Side-chain chemistry of a minibinder against a Desulfobacteraceae thioesterase

A binding site built from β-strands and their connecting loops poses a mixed chemical problem. On this thioesterase from a Desulfobacteraceae bacterium, hydrophobic side chains lie among threonine hydroxyls, amides and positively charged arginines. A binder has to cover the nonpolar patches without stranding the polar groups, which give up their water when they are buried. Here a 79-residue helical minibinder was altered one substitution at a time, and each design was compared with the parent, meaning the best design up to that point. All structures and binding effects described here were computed, and none has been checked by experiment.

Target sequence: MLKEMSAKEPFTRLLDIKTLEVKAGYARVQAKIVKDMLNIHSITHGGALFGLVDEAFELASNSHGRVALALNMNITFFASTGEGDVLTAEAKEVFRSNRTATYQIDVTKGEENLIAKCQALVYRKRQPLPGLEEGDKT

Starting binder sequence: QTWAEAMLEYLLAGGDDDDEFAAFADERGVELDEDQRYFGKDVKHLVDMNPQLSEQQLARVLDEEQLEIYRQVKAKRQQ

This is the structural model for those sequences.
């Protein structure tokens, strides 16, 4: 299951990201901003925000059981956050075809405070994700 | 006629349906694999969704025939 695989990833543990929900074409993850995630101005590092976005995106884009390779990710930052803030990234599939798909990922603080948005384009490989590929064994 | 020539002819004439393309190719005796049959929506998506994509990026996932289709569909759109 993707949720358990995410919990075992070293990067997810480094950022202490919690997976709240994963379903077809959708994921929602959350992290609390700690001191080690701050930039030289003592606000949340853009890299930490992007890490949270990438985790939501990874779960959503792999949710159909196929390996997804990111081709492009474009992030826009709308507001600063800081130590102690709890941020939620929500990834939604906006288009999917045979070998390509596009996702939109929003980062919020609380329900109404938009922090960042990301649009991501993936290439969908034929390769299935581990754990569902009994027919892939030789 | 190759599958790429057939797809270009179909797409540049304004075709937009994968099942219609399959029939178009069949009438011309062109055999299609699954990726060829369904490439029309993917190539339109790539052209439409991100004008910042480069051919270098796309060469990682598209073969030469697919990449040529991308080039010509993109060029037509810019007219």
């Amino acid at each position: 299951m993707l949720k358990e695989m995410s919990a075992k990833e070293p990067f997810t543990r480094l950022l202490d990201i919690k997976t709240l929900e994963v379903k077809a074409g959708y994921a929602r993850v959350q992290a609390k901003i700690v001191k080690d995630m701050l930039n030289i101005h003592s606000i949340t590092h853009g890299g930490a925000l992007f890490g949270l976005v990438d985790e939501a995106f990874e779960l959503a884009s792999n949710s159909h059981g196929r390996v997804a390779l990111a081709l492009n990710m474009n992030i826009t930052f709308f507001a600063s956050t800081g130590e102690g803030d709890v941020l939620t990234a929500e990834a939604k599939e906006v288009f999917r075809s045979n070998r390509t798909a596009t996702y939109q990922i929003d980062v919020t603080k609380g329900e109404e405070n938009l922090i960042a948005k990301c649009q991501a384009l993936v290439y969908r490989k034929r390769q299935p994700l581990p754990g569902l590929e009994e027919g892939d064994k030789t | 006629q190759t599958w790429a020539e057939a797809m270009l002819e179909y797409l540049l004439a304004g075709g937009d349906d994968d099942d219609e393309f399959a029939a178009f190719a069949d009438e011309r005796g062109v055999e299609l694999d699954e990726d060829q049959r369904y490439f029309g929506k993917d190539v339109k998506h790539l052209v439409d969704m991100n004008p910042q994509l480069s051919e270098q990026q796309l060469a990682r996932v598209l073969d030469e025939e697919q990449l040529e289709i991308y080039r010509q569909v993109k060029a037509k759109r810019q007219q």

In the starting model, the binder's third helix lay against the target's S97–R99 loop and the neighboring strands. The loop after that helix and the fourth helix reached toward target L121, L71 and Y123.

1. E34D, in the binder's third helix, left predicted affinity essentially unchanged. The glutamate had only grazed target N98, and the aspartate did the same. Removing a methylene group while keeping the charge probably mattered little for a side chain so loosely engaged. The starting design remained the parent.

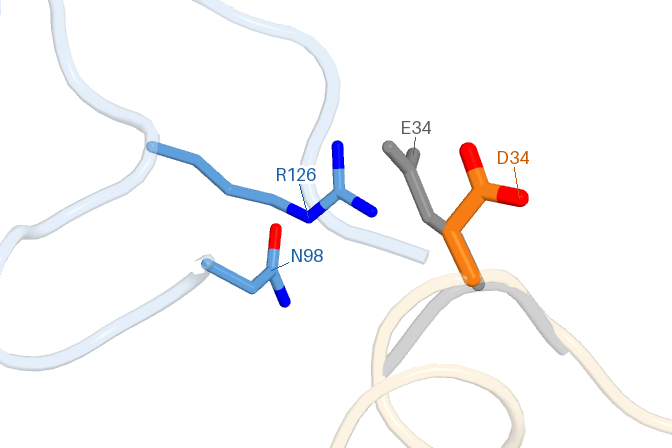
E34D beside target N98 and R126, with the old side chain in gray, the new one in orange and the target's residues in blue. Throughout, dashed lines are the polar contacts of just the one model drawn; the text follows the consensus of the predictions, so the two can differ.

2. D35F, one position along, made predicted binding much weaker. The aspartate had formed salt bridges with target R99 and R126, whereas the phenylalanine design could not be placed reliably on the target. An aromatic ring can stack against arginine, but it cannot offset the charge, so the lost ion pairing was the likely cause. D35 stayed.

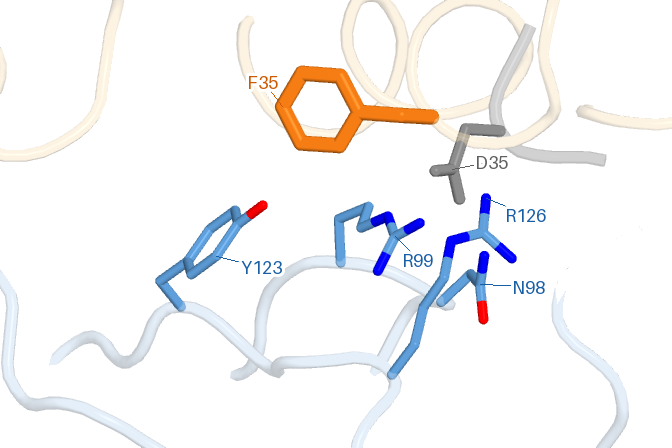
D35F with target N98, R99, Y123 and R126.

3. H45Y, further down the third helix, was computed to be strongly unfavorable. The histidine had rested against target F95, T100 and A101 and hydrogen-bonded to T100 and T102. With tyrosine, no trustworthy binding arrangement emerged. Imidazole carries its polar atoms within a compact ring, while tyrosine holds its hydroxyl at the far end of a larger one, which may have been a poor match for the threonines. The substitution was dropped.

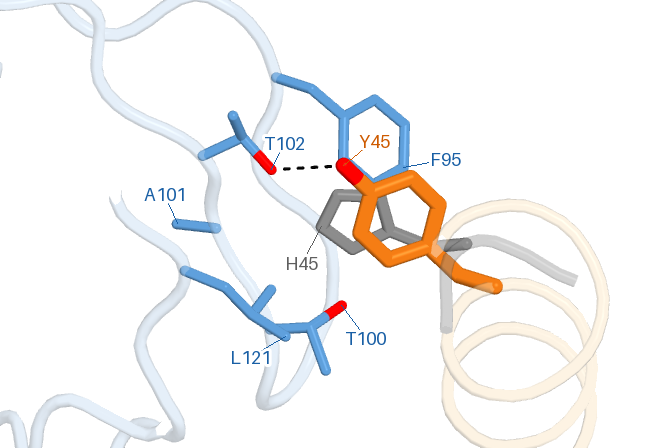
H45Y among target F95, T100, A101, T102 and L121.

4. With Q57T, in the fourth helix, predicted affinity was higher. The glutamine had hydrogen-bonded to the backbone of target L71, and the threonine packed against that residue instead. A long, flexible side chain pays in entropy and desolvation to make a hydrogen bond, so a short, branched one may have suited this hydrophobic spot better. This design became the parent.

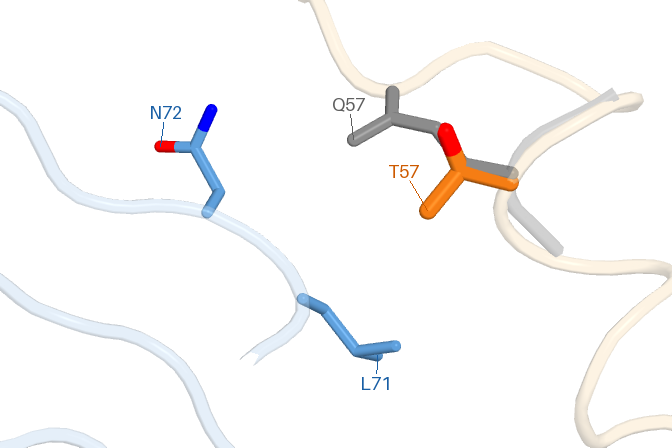
Q57T next to target L71 and N72.

5. Q66E, in the fifth helix, was computed to be about neutral. The glutamine had no persistent contact with the target, while the glutamate formed a salt bridge with target R99. That arginine already had a partner in binder D35, and an exposed ion pair often gains little over the same charges in water. Either could explain the lack of benefit, and Q66 was retained.

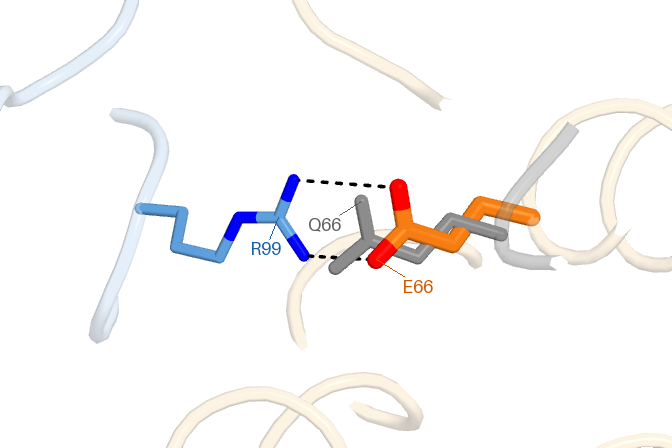
Q66E and target R99.

6. N50L, in the loop after the third helix, lowered predicted affinity sharply. The asparagine had merely brushed target N72, whereas the leucine packed against both N72 and L121. The added contact did not explain the loss. Possibly a purely aliphatic side chain was a poor neighbor for the target's polar groups here, or it suited the binder's loop less well. The parent was kept.

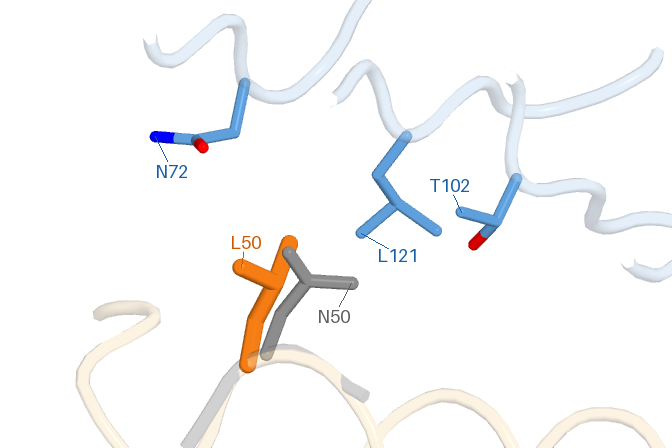
N50L with target N72, T102 and L121.

7. For L46N, in the third helix, predicted binding was weaker. The leucine had covered target T100 and L121, and the asparagine exchanged that packing for a hydrogen bond to T100. Binder M49, through a backbone interaction, and binder N50 gained hydrogen bonds to target Q119, while binder L53 met target N72. However, binder H45 lost its hydrogen bond to T100 and its packing on T100 and A101. The new contacts apparently could not repay the lost hydrophobic cover and the disturbed histidine, so L46 stayed.

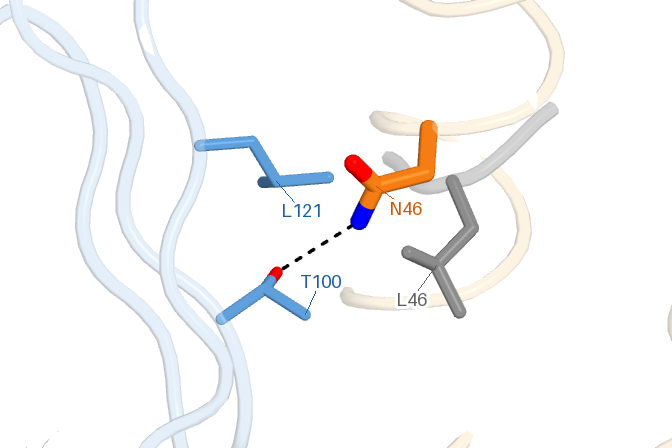
L46N against target T100 and L121.

8. H45Y, this time in the parent carrying T57, again gave much lower predicted affinity. Here the model showed where the tyrosine went: it kept the packing on target F95 and the hydrogen bond to T102, and it reached L121. It lost the histidine's contacts with T100 and A101, although binder L62 gained packing on target Y123. This suggested that the larger ring could not serve both threonines at once. The histidine was retained.

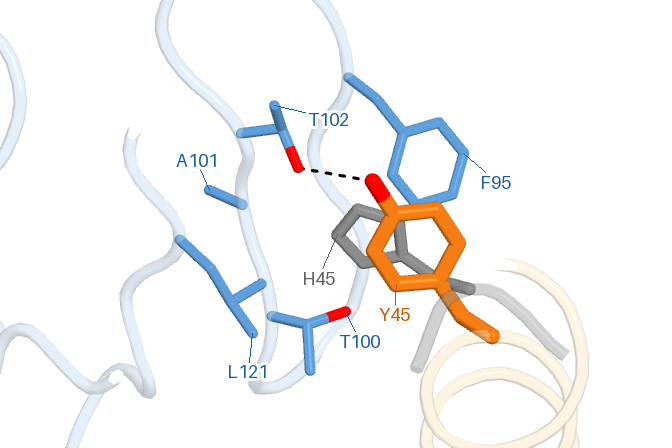
H45Y in the T57 parent, with target F95, T100, A101, T102 and L121.

9. H45A made predicted binding far weaker. A methyl group could supply neither the histidine's hydrogen bonds to target T100 and T102 nor its broad contact with F95 and A101, and the modeled complex became too uncertain to interpret. Since both a larger and a smaller residue had fared badly, simply avoiding bulk was evidently not enough. The parent stood.

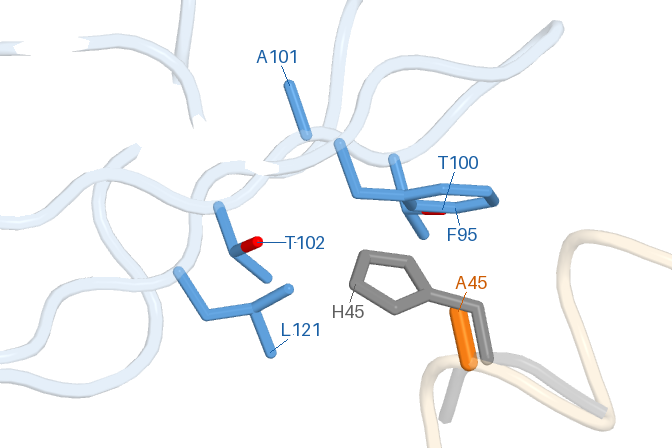
H45A facing target F95, T100, A101, T102 and L121.

10. L62P, in the loop after the fourth helix, produced no clear change in predicted affinity. The leucine had scarcely reached target Y123, while the proline packed against it. Elsewhere, binder D33 gained a salt bridge to target R126, binder F39 met target R99 and binder L53 met target N72, but binder Y38 lost its packing on target N98. Proline restricts the backbone and may have shifted how the binder sat, redistributing contacts without a net gain. It was not carried forward.

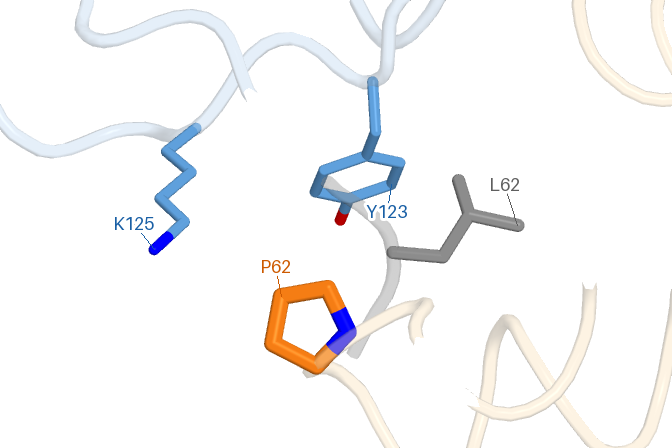
L62P near target Y123 and K125, with the old binder superimposed on the new pose.

11. L62M, at the same loop position, was computed to be favorable. The methionine made no lasting contact with the target, not even the leucine's slight touch on Y123. The gains lay elsewhere, with binder K41 packing on target F95 and S97 and binder L53 on target N72. Any benefit was therefore probably indirect, perhaps through the loop's shape, and the contacts did not establish its cause. The design carrying T57 and M62 became the parent.

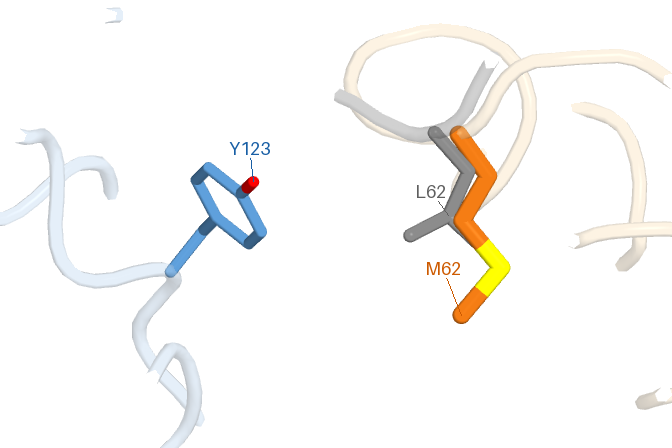
L62M and target Y123.

12. When Q66E was made in this new parent, predicted binding was much weaker. As before, a glutamine without a steady partner became a glutamate paired with target R99. This time binder L53 lost its packing on target N72, and binder R60 lost its packing on target L69. The salt bridge may have come with a shift that loosened another part of the interface, though why the two parents responded so differently was unclear. The substitution had helped in neither and was discarded.

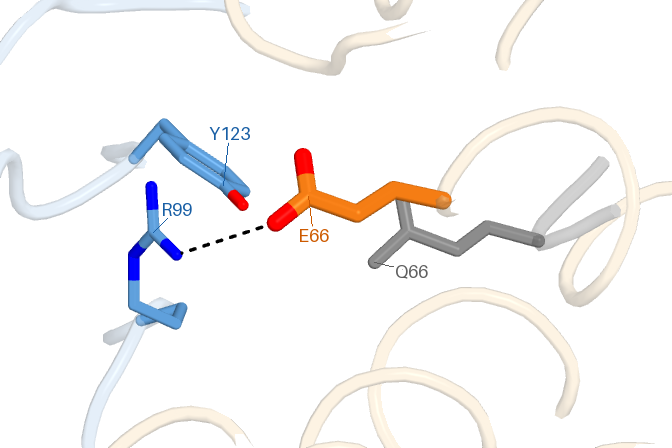
Q66E in the parent carrying T57 and M62, with target R99 and Y123.

13. N50Y raised predicted affinity. In this parent the asparagine had packed on target L121 alone. The tyrosine spread across T102, Q119 and L121 and hydrogen-bonded to T102, while binder D35 lost packing on target R99 and binder K41 lost it on target F95 and S97. Unlike leucine, tyrosine offered both a broad ring and a polar tip, which plausibly matched this mixed surface, although leucine had been tried in an earlier parent. Y50 joined T57 and M62 in the new parent.

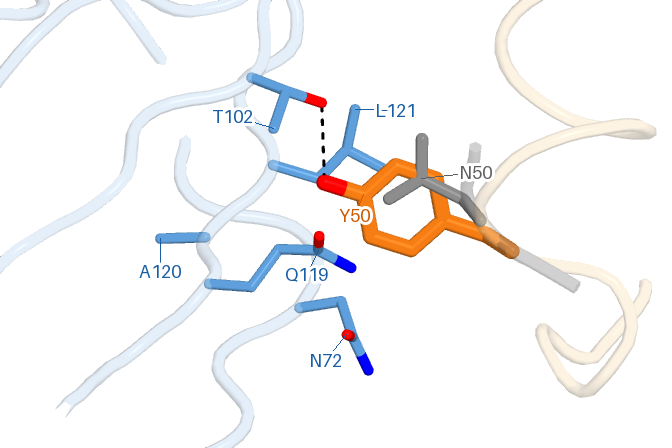
N50Y with target N72, T102, Q119, A120 and L121.

14. With R60I, in the fourth helix, predicted affinity was lower. The arginine had skimmed target L69, A70 and L71, and the isoleucine only skimmed L69. Such faint contacts explained little. The shorter, β-branched residue may have lacked the necessary reach or been less comfortable in the helix, despite the hydrophobic surface nearby. R60 was kept.

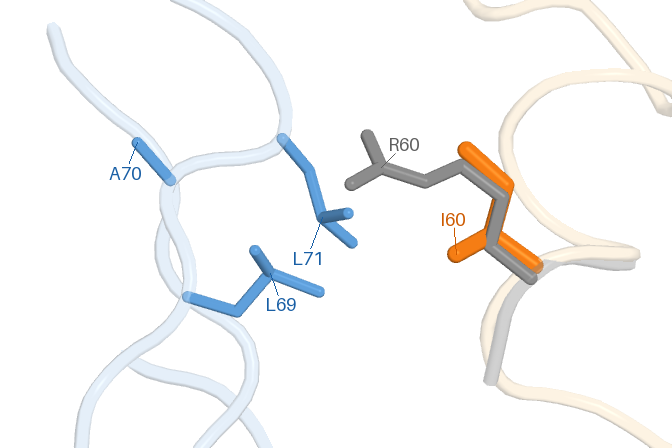
R60I alongside target L69, A70 and L71.

15. H45Q was computed to be highly unfavorable. The glutamine preserved packing on target F95 and the hydrogen bond to T102 but lost the histidine's contacts with T100 and A101. Binder K41 regained its packing on target F95 and S97, while binder M49 lost contact with target T102. Glutamine can mimic some of histidine's hydrogen bonding, yet like tyrosine it left T100 unengaged. The rigid imidazole seemed to provide a geometry that none of the replacements could, and it stayed.

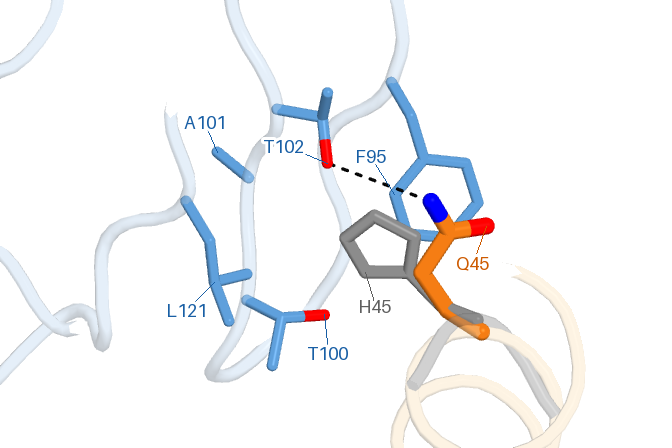
H45Q among target F95, T100, A101, T102 and L121.

16. Y38N, in the third helix, left predicted binding about the same. Both the tyrosine and the asparagine packed against target N98, so this contact apparently did not require an aromatic ring. The parent was unchanged.

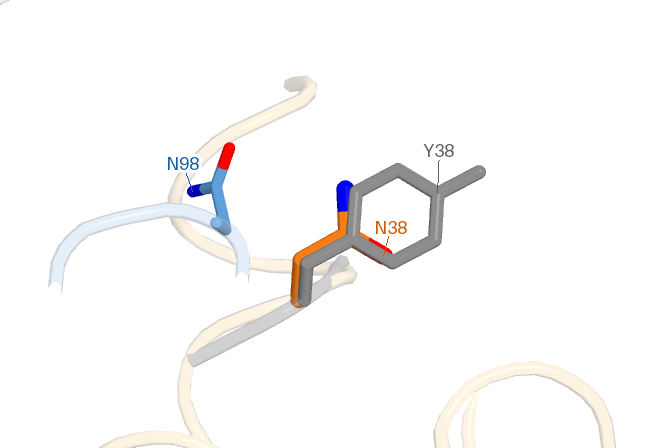
Y38N beside target N98.

The best design overall was design 13, which combined Q57T, L62M and N50Y. Its modeled interface was well defined, and its predicted binding was much stronger than that of the starting binder.

Final binder sequence: QTWAEAMLEYLLAGGDDDDEFAAFADERGVELDEDQRYFGKDVKHLVDMYPQLSEQTLARVMDEEQLEIYRQVKAKRQQ

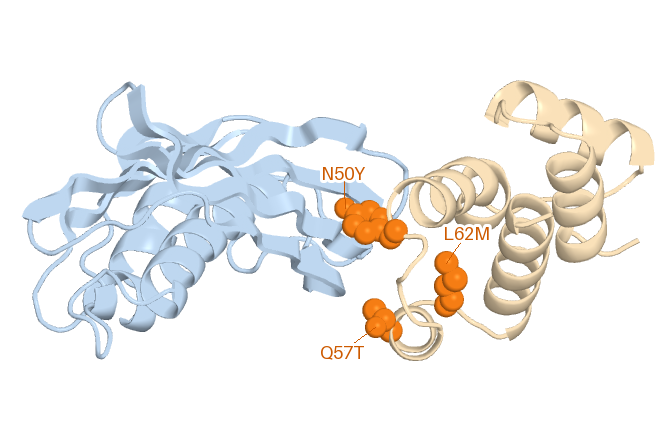
The final complex, with the target in pale blue, the binder in pale orange and the side chains that differ from the start as orange spheres.

For this target, the predictions favored a precise polar core on the binder's third helix. That meant a carboxylate at binder position 35 for target R99 and R126, and a histidine at 45 linking target T100 and T102 beside F95. Binder D42 also hydrogen-bonded to target S97, T100 and the backbone of R99 and T100, but it was never varied, so its importance was only inferred.

Around that core, the predictions favored leucine at binder position 46 over target T100 and L121, tyrosine at 50 across target T102, Q119 and L121, and threonine at 57 against target L71. Methionine at 62 and arginine at 60 were preferred for less clear reasons, while positions 34 and 38 tolerated the substitutions tried. The changes to avoid, by these predictions, were replacing H45, trading the charge of D35 for a ring, putting an amide at 46, placing leucine at 50 or isoleucine at 60, and adding glutamate at 66 for the sake of another salt bridge.